The target is a copper(I)-binding protein from Vibrionaceae.

Target sequence: MTSFKSFVAAIAFMVAPFVHAHGEFFIHDAYARATAPGAPNSAAFMVIDNQSKVLKRVVSASTPAAKRVELHEHAMVDGMMEMRQIAQILVPKGEQVTLKPGGLHVMLFDLTQPLKVGEHISLTLNTADGHSLTKKIPVKSVMAGMKHHGKEMHANHE

Starting nanobody, numbered sequentially along the chain: EVQLAESGGGLVEPGGSLRLSCAASGRIGVIESMGWGRQAPGKQRELVATIFFDGSTKYVDSVKGRFTISRDNAKNTVYLQMNSLKPEDTAVYYCNALGWGGSGKSENSWGQGTQVTVSS

Computed backbone of the complex, before any changes:
């Protein structure tokens, strides 16, 4: 009885290039603070969402609306609150980082014009890996999202 | 540039309550947050309550649940409601504002202080 037919199935490992999709890093709920007349500075707030599989490091930001843009945090130093510049915002893989009042934020120094409610500004975030993300963000008032209860006790329907 | 005027301090028994007020004036457009610090004799001033422009608040642990900071934006005034006062709350209470100075560094402004004494 004759020889076995040996098929060595060559399993071709196709090494497909891993294309890192540009749509894996997002900005949500972004806004800039409206300014009072004569105020030279403002700030921007947002949720930074890293849906990629790598750590993202936001290292700078820019906008035509301001001459200087810095990444900042609130820190307690010797029992006192400070706002201070930081070199980067780390956004771990698959995570979100919230920039909010009292926390991490983007400072807009030396505004080219006052920021008025109902306007938008263009904000760019730059990551250390060379990506840029630009978004048009609304300008919101200081009192946006706050409830204010006046002394209208006589309007009680009970 | 930013002037802060406190009121509402006084002498109170343990378990009592006081309400402090602080009116801000001057260059208020540069203020990012307001708060209250206190300084007991022989101790450093400590910030005990802060309110940010979006209405969010932070407290030190020793006052959580007893002190409440609030703000009236129309009056540029912050309040500190102090309940269940203890002898260790005895201090000069200072209104605070955190904002931007001319150098691009943050700056704390402080009021003159108001004495709170908790004693029988």
């Amino acid at each position: 009885m004759t020889s076995f037919k040996s098929f060595v199935a060559a399993i071709a490992f196709m090494v497909a290039p891993f294309v890192h999709a540009h749509g894996e890093f997002f900005i949500h709920d972004a806004y800039a603070r409206a300014t009072a007349p004569g105020a030279p500075n403002s700030a921007a707030f947002m949720v930074i969402d890293n849906q990629s599989k790598v750590l993202k490091r936001v290292v700078s930001a820019s906008t035509p609306a301001a001459k200087r843009v810095e990444l900042h945090e609130h820190a307690m130093v010797d029992g006192m609150m400070e706002m201070r510049q930081i070199a980067q915002i780390l956004v771990p893989k698959g995570e979100q980082v919230t920039l909010k009042p009292g926390g991490l934020h983007v400072m807009l120094f030396d505004l080219t014009q006052p920021l008025k409610v109902g306007e938008h500004i263009s904000l760019t975030l730059n990551t250390a890996d060379g990506h840029s993300l630009t978004k048009k963000i609304p300008v919101k008032s200081v009192m946006a999202g706050m409830k204010h209860h006046g002394k209208e006790m006589h309007a009680n329907h009970e | 540039e930013v002037q802060l005027a406190e009121s509402g301090g006084g002498l109170v028994e343990p378990g009592g309550s006081l309400r402090l007020s602080c009116a801000a004036s001057g260059r208020i457009g540069v203020i990012e947050s307001m708060g209250w610090g206190r300084q007991a004799p022989g101790k450093q001033r400590e910030l005990v309550a802060t309110i940010f422009f979006d209405g969010s608040t932070k407290y030190v642990d020793s006052v959580k649940g007893r002190f409440t900071i609030s703000r009236d934006n129309a009056k540029n005034t912050v309040y500190l409601q102090m309940n269940s006062l203890k002898p260790e709350d005895t201090a000069v209470y200072y209104c605070n504002a955190l904002g931007w100075g001319g150098s691009g560094k943050s700056e704390n402004s402080w009021g003159q202080g108001t004495q709170v004494t908790v004693s029988s």

All structures and binding outcomes here are computed predictions, not measurements.

The first trial changes the binder's E to W at position 32 in CDR1 and D to F at position 54 in CDR2. Predicted binding goes down sharply. E32 forms a salt bridge with target R33 and rests against target M83, while D54 lies on target P101. The mutations replace both acids with bulky rings, and no reliable pose emerges to show which does the damage. The starting sequence remains the working design.

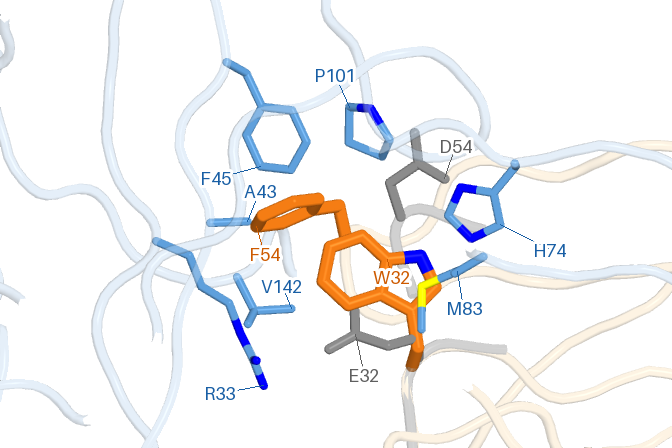
E to W at 32 and D to F at 54 near target R33, M83 and P101, with old side chains gray, new ones orange and target residues blue. Dashes in these pictures mark polar contacts in a single prediction; the description keeps to bonds found in a majority of the models.

Changing F to S at position 52 and S to N at position 56, both in CDR2, makes predicted binding much weaker. The F52 ring covers target P101 and G102, whereas S56 only grazes P101. The mutant cannot be placed with confidence, but losing the ring seems the likelier cause.

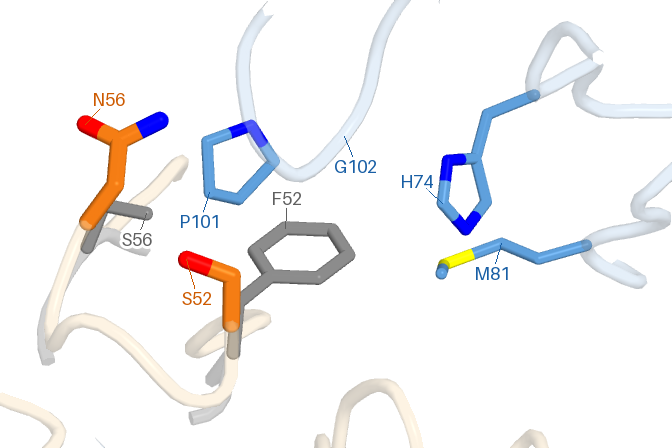
F to S at 52 and S to N at 56, with target H74, M81, P101 and G102.

After G to F at position 29 in CDR1 and F to P at position 52, the modelled interface is plausibly far less stable. F29 reaches the target's G38 to P40 loop, and proline still meets target P101 and G102. However, the binder shifts, gaining contacts elsewhere while its L47 and K58 lose hydrogen bonds to the backbone of target G79 and G102, respectively.

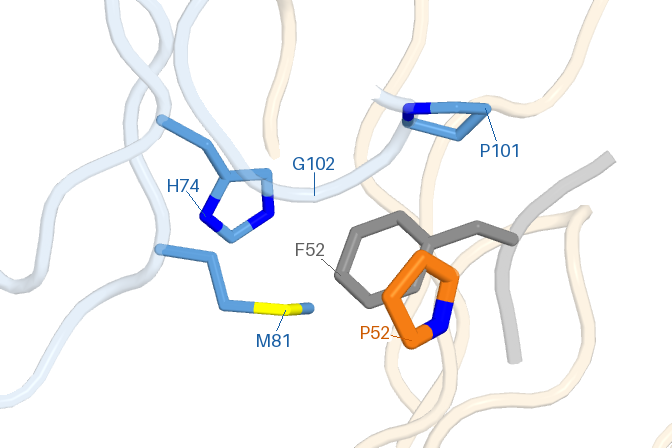
F to P at 52, with target H74, M81, P101 and G102.

Checked in silico, I to Y at position 31 in CDR1 with F to Q at position 53 in CDR2 looks like a wash. The binder's I31 only brushes target R33, and tyrosine finds no lasting partner. Q53 keeps target R33 and V142 but gives up F45 and P101, suggesting that a ring is not essential here. Neither mutation is kept.

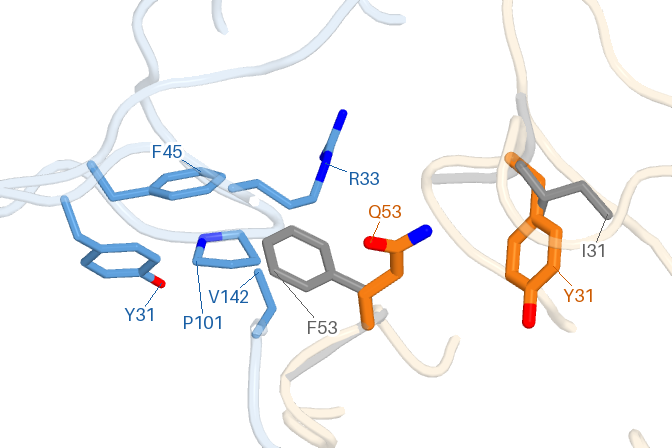
I to Y at 31 and F to Q at 53, with target R33, F45, P101 and V142.

With F to P at position 52 and E to G at position 107 in CDR3, predicted binding falls steeply, and no dependable pose results. E107 has no steady contact to lose, so suspicion again falls on removing the ring that covers target P101 and G102.

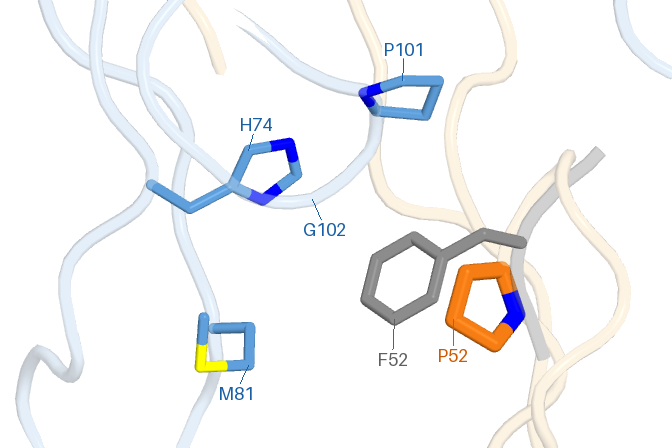
F to P at 52, beside target M81, P101 and G102.

Mutating I to V at position 31 and S to D at position 106 in CDR3 makes computed binding weaker. S106 lies against target M83 and hydrogen-bonds to its backbone, while aspartate, which lacks serine's hydroxyl donor, does neither. The V31 backbone gains a hydrogen bond to target R33, but binder E32 trades its R33 salt bridge and M83 contact for a hydrogen bond to target H74.

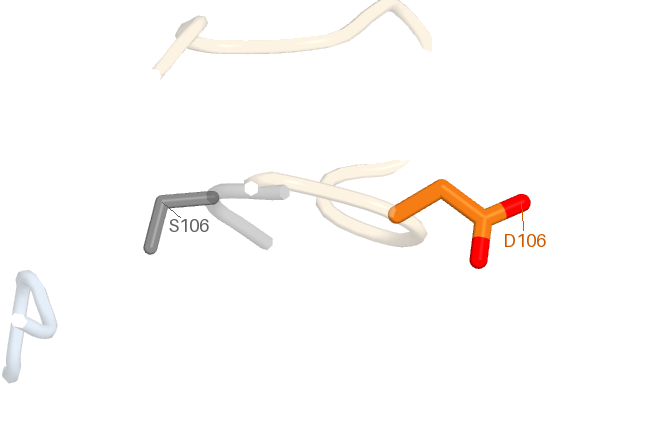
S to D at 106, with the old binder laid onto the new pose.

Following G to L at position 55 in CDR2 and W to Y at position 100 in CDR3, the predicted interface is plausibly more stable. Tyrosine keeps tryptophan's contacts with target H72, M83, M107 and F109, and adds hydrogen bonds to H72 and H105. A ring tipped with a hydroxyl seems well suited to this mix of nonpolar side chains and histidines. L55 also reaches target E152, and binder F52 picks up target M81, so the credit cannot be assigned. Both mutations enter the working design.

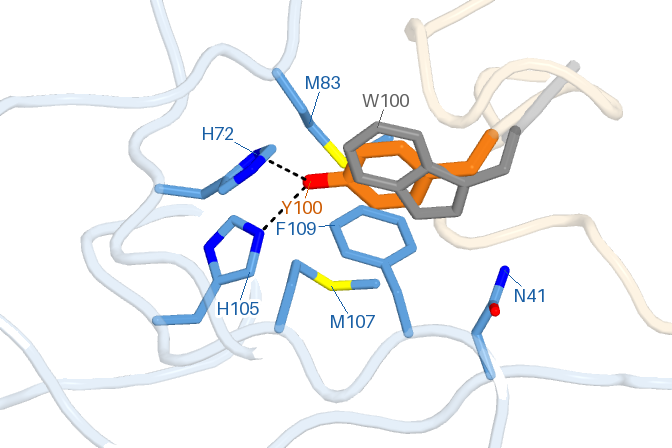
W to Y at 100, with target H72, M83, H105, M107 and F109.

In silico, F to L at position 53 with D to I at position 54 looks like a downgrade. Leucine keeps target R33 but loses F45 and P101. Isoleucine spreads beyond aspartate's contact with target P101 to Y31, R33, F45, V142 and G145. That broader packing apparently fails to make up for losing the ring, the charge or both.

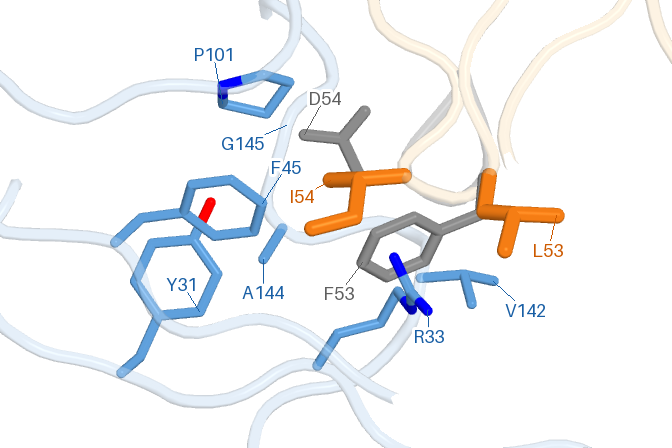
F to L at 53 and D to I at 54 near target R33, F45, P101 and V142, with the old binder laid onto the new pose.

With G to Q at position 29 and F to W at position 53, predicted binding goes up. Q29 settles against target G38 and A39, on a loop that glycine only skims, and binder V30 gains target P40. The larger ring at 53 stays on target R33 and exchanges F45 and P101 for Y31, S141 and V142. Either improved fit could explain the gain, and both mutations are carried forward.

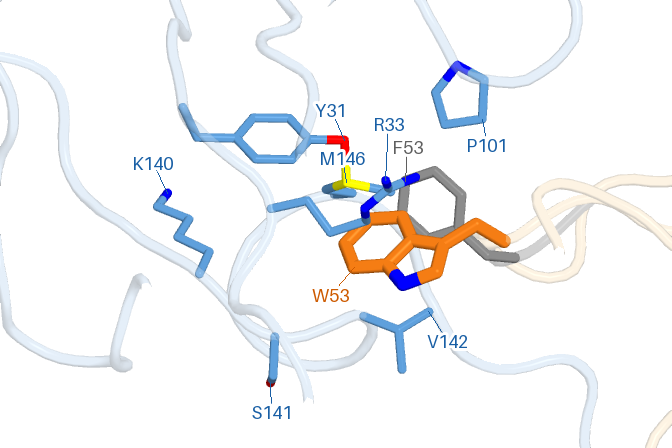
F to W at 53, with target Y31, R33, S141 and V142.

Changing D to S at position 54 and S to G at position 106 makes modelled binding much weaker. S54 still touches target P101, and G106 hydrogen-bonds to target M83 through its backbone but loses serine's packing there. Binder V30, F52 and W53 also slip off target P40, M81 and S141, respectively, so the cost may be spread across the interface.

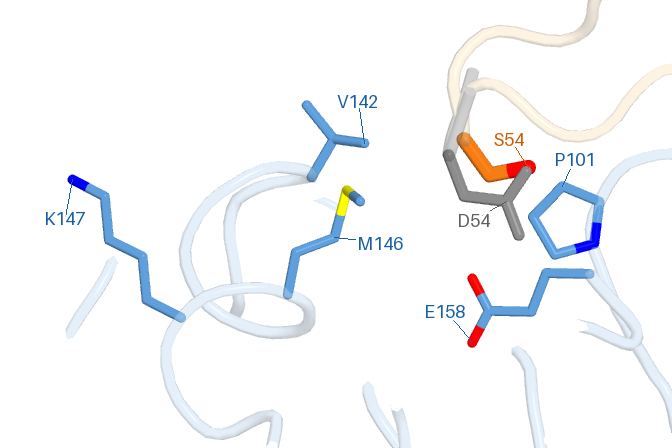
D to S at 54, with target P101, V142, M146 and K147.

After D to S at position 54 and G to T at position 104 in CDR3, the computed interface is plausibly far less stable. S54 keeps target P101, and threonine firms up a glancing contact with target F109, but binder Y100 loses its hydrogen bond to target H105. F52 and W53 again lose target M81 and S141. The repetition points toward the shared serine, although it is never tested alone.

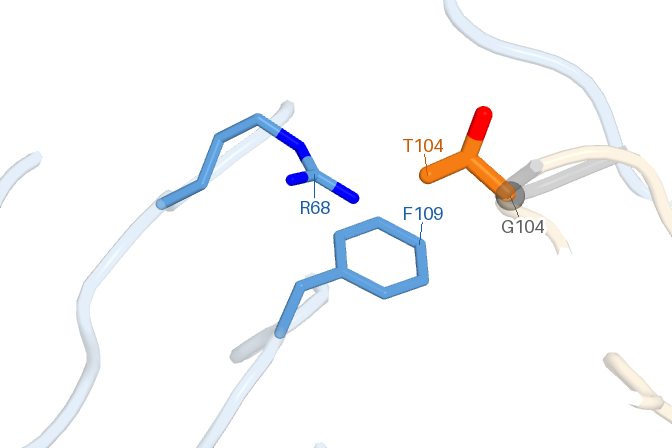
G to T at 104, with target R68 and F109.

Evaluated computationally, K to L at position 58 in CDR2 with L to I at position 98 in CDR3 looks like a step down. Leucine cannot reproduce lysine's hydrogen bond to the target G102 backbone. I98 still sits on target M81 and M83, yet binder N108 loses its hydrogen bond to the M81 backbone, and Y100 its bond to target H105. These polar losses may account for the decline.

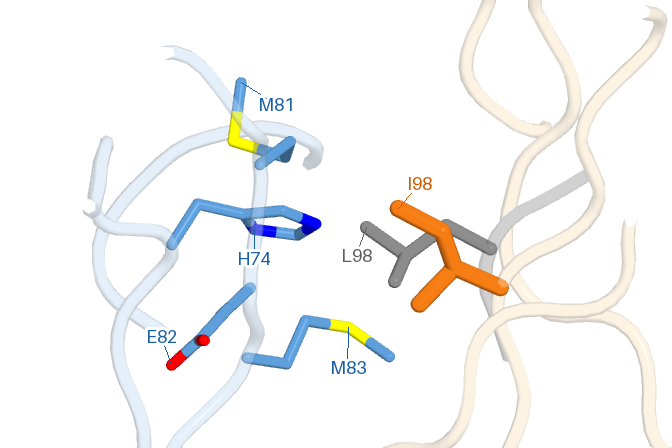
L to I at 98, with target H74, M81, E82 and M83.

With V to D at position 30 in CDR1 and L to F at position 98, expected binding drops sharply. Aspartate abandons valine's contact with target P40, while phenylalanine adds target H74 and E82 to M81 and M83. The binder moves, perhaps to accommodate the ring, and its Q29 and W53 lose target A39 and S141. The hydrogen bond from S106 to target M83 also breaks.

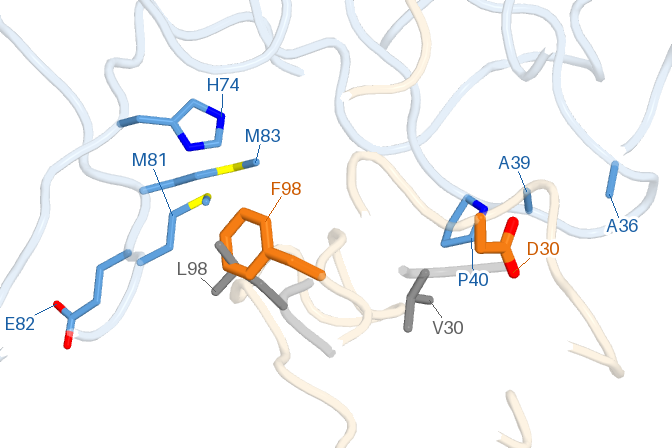
V to D at 30 and L to F at 98, with target A39, P40, H74, M81 and M83.

Mutating E to Q at position 32 and Y to F at position 100 makes predicted binding weaker. Packing survives at both sites, but the salt bridge to target R33 becomes an ordinary hydrogen bond, and removing the hydroxyl eliminates the bonds to target H72 and H105. Shape alone appears insufficient, though the two effects cannot be separated.

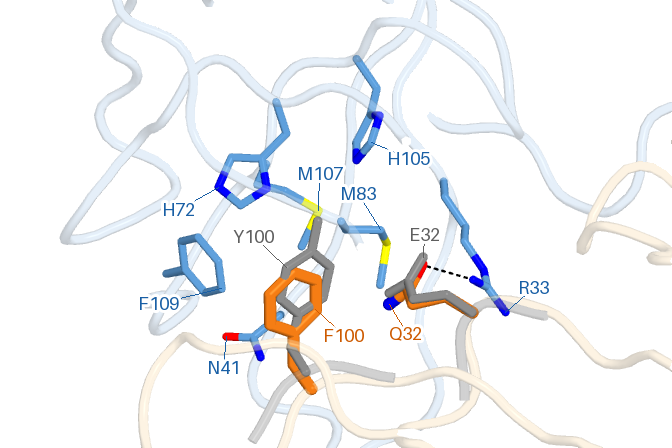
E to Q at 32 and Y to F at 100, with target R33, H72, M83 and H105.

After Q to F at position 29 and V to G at position 30, the modelled interface is plausibly about as stable as before. Glycine gives up target P40, but position 29 moves from target G38 and A39 to A39 and P40, which may compensate. The working design is unchanged.

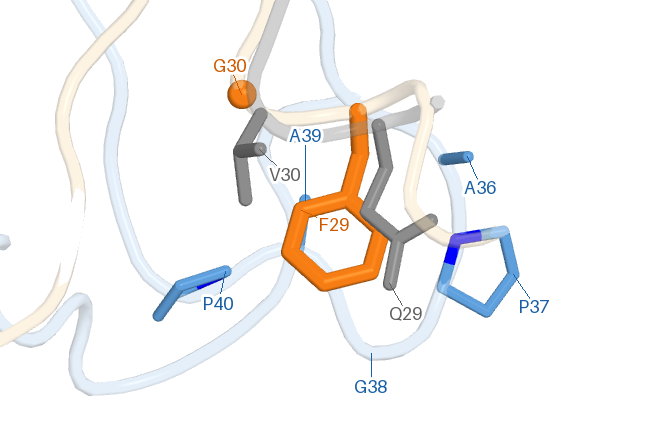
Q to F at 29 and V to G at 30, with target G38, A39 and P40.

The best design overall carries G to Q at position 29, F to W at position 53, G to L at position 55 and W to Y at position 100. It is predicted to bind far better than the start, with a confidently modelled interface in which L55 now lies on target V142 and forms a backbone hydrogen bond to target K147.

Final sequence: EVQLAESGGGLVEPGGSLRLSCAASGRIQVIESMGWGRQAPGKQRELVATIFWDLSTKYVDSVKGRFTISRDNAKNTVYLQMNSLKPEDTAVYYCNALGYGGSGKSENSWGQGTQVTVSS

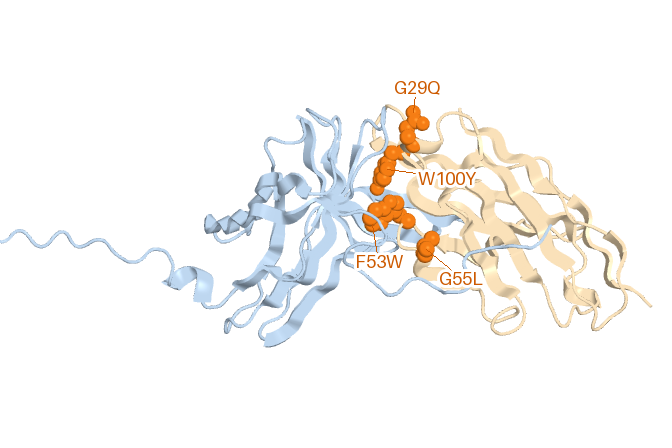
The whole final complex, with the target pale blue, the binder pale orange and side chains that differ from the start as orange spheres.

Against this target, the predictions favor nonpolar packing backed by specific polar contacts, though paired mutations leave each position's role an inference. They favor an acid at binder position 32 for target R33, phenylalanine at 52 over target M81, P101 and G102, and tyrosine at 100 for target H72, H105 and their nonpolar neighbors. Along the target's M80 to M83 strand, binder L47, L98 and W110 supply packing while S106 and N108 hydrogen-bond to the backbone. Binder D54 and K58 appear worth keeping, and Q29, W53 and L55 accompany the gains, although 29 and 53 seem to tolerate alternatives. The changes to avoid are removing the ring at 52, neutralizing 32 or 54, and sacrificing side-chain hydrogen bonds at 58, 100 or 106, as well as combining an acid at 30 with a bulky ring at 98.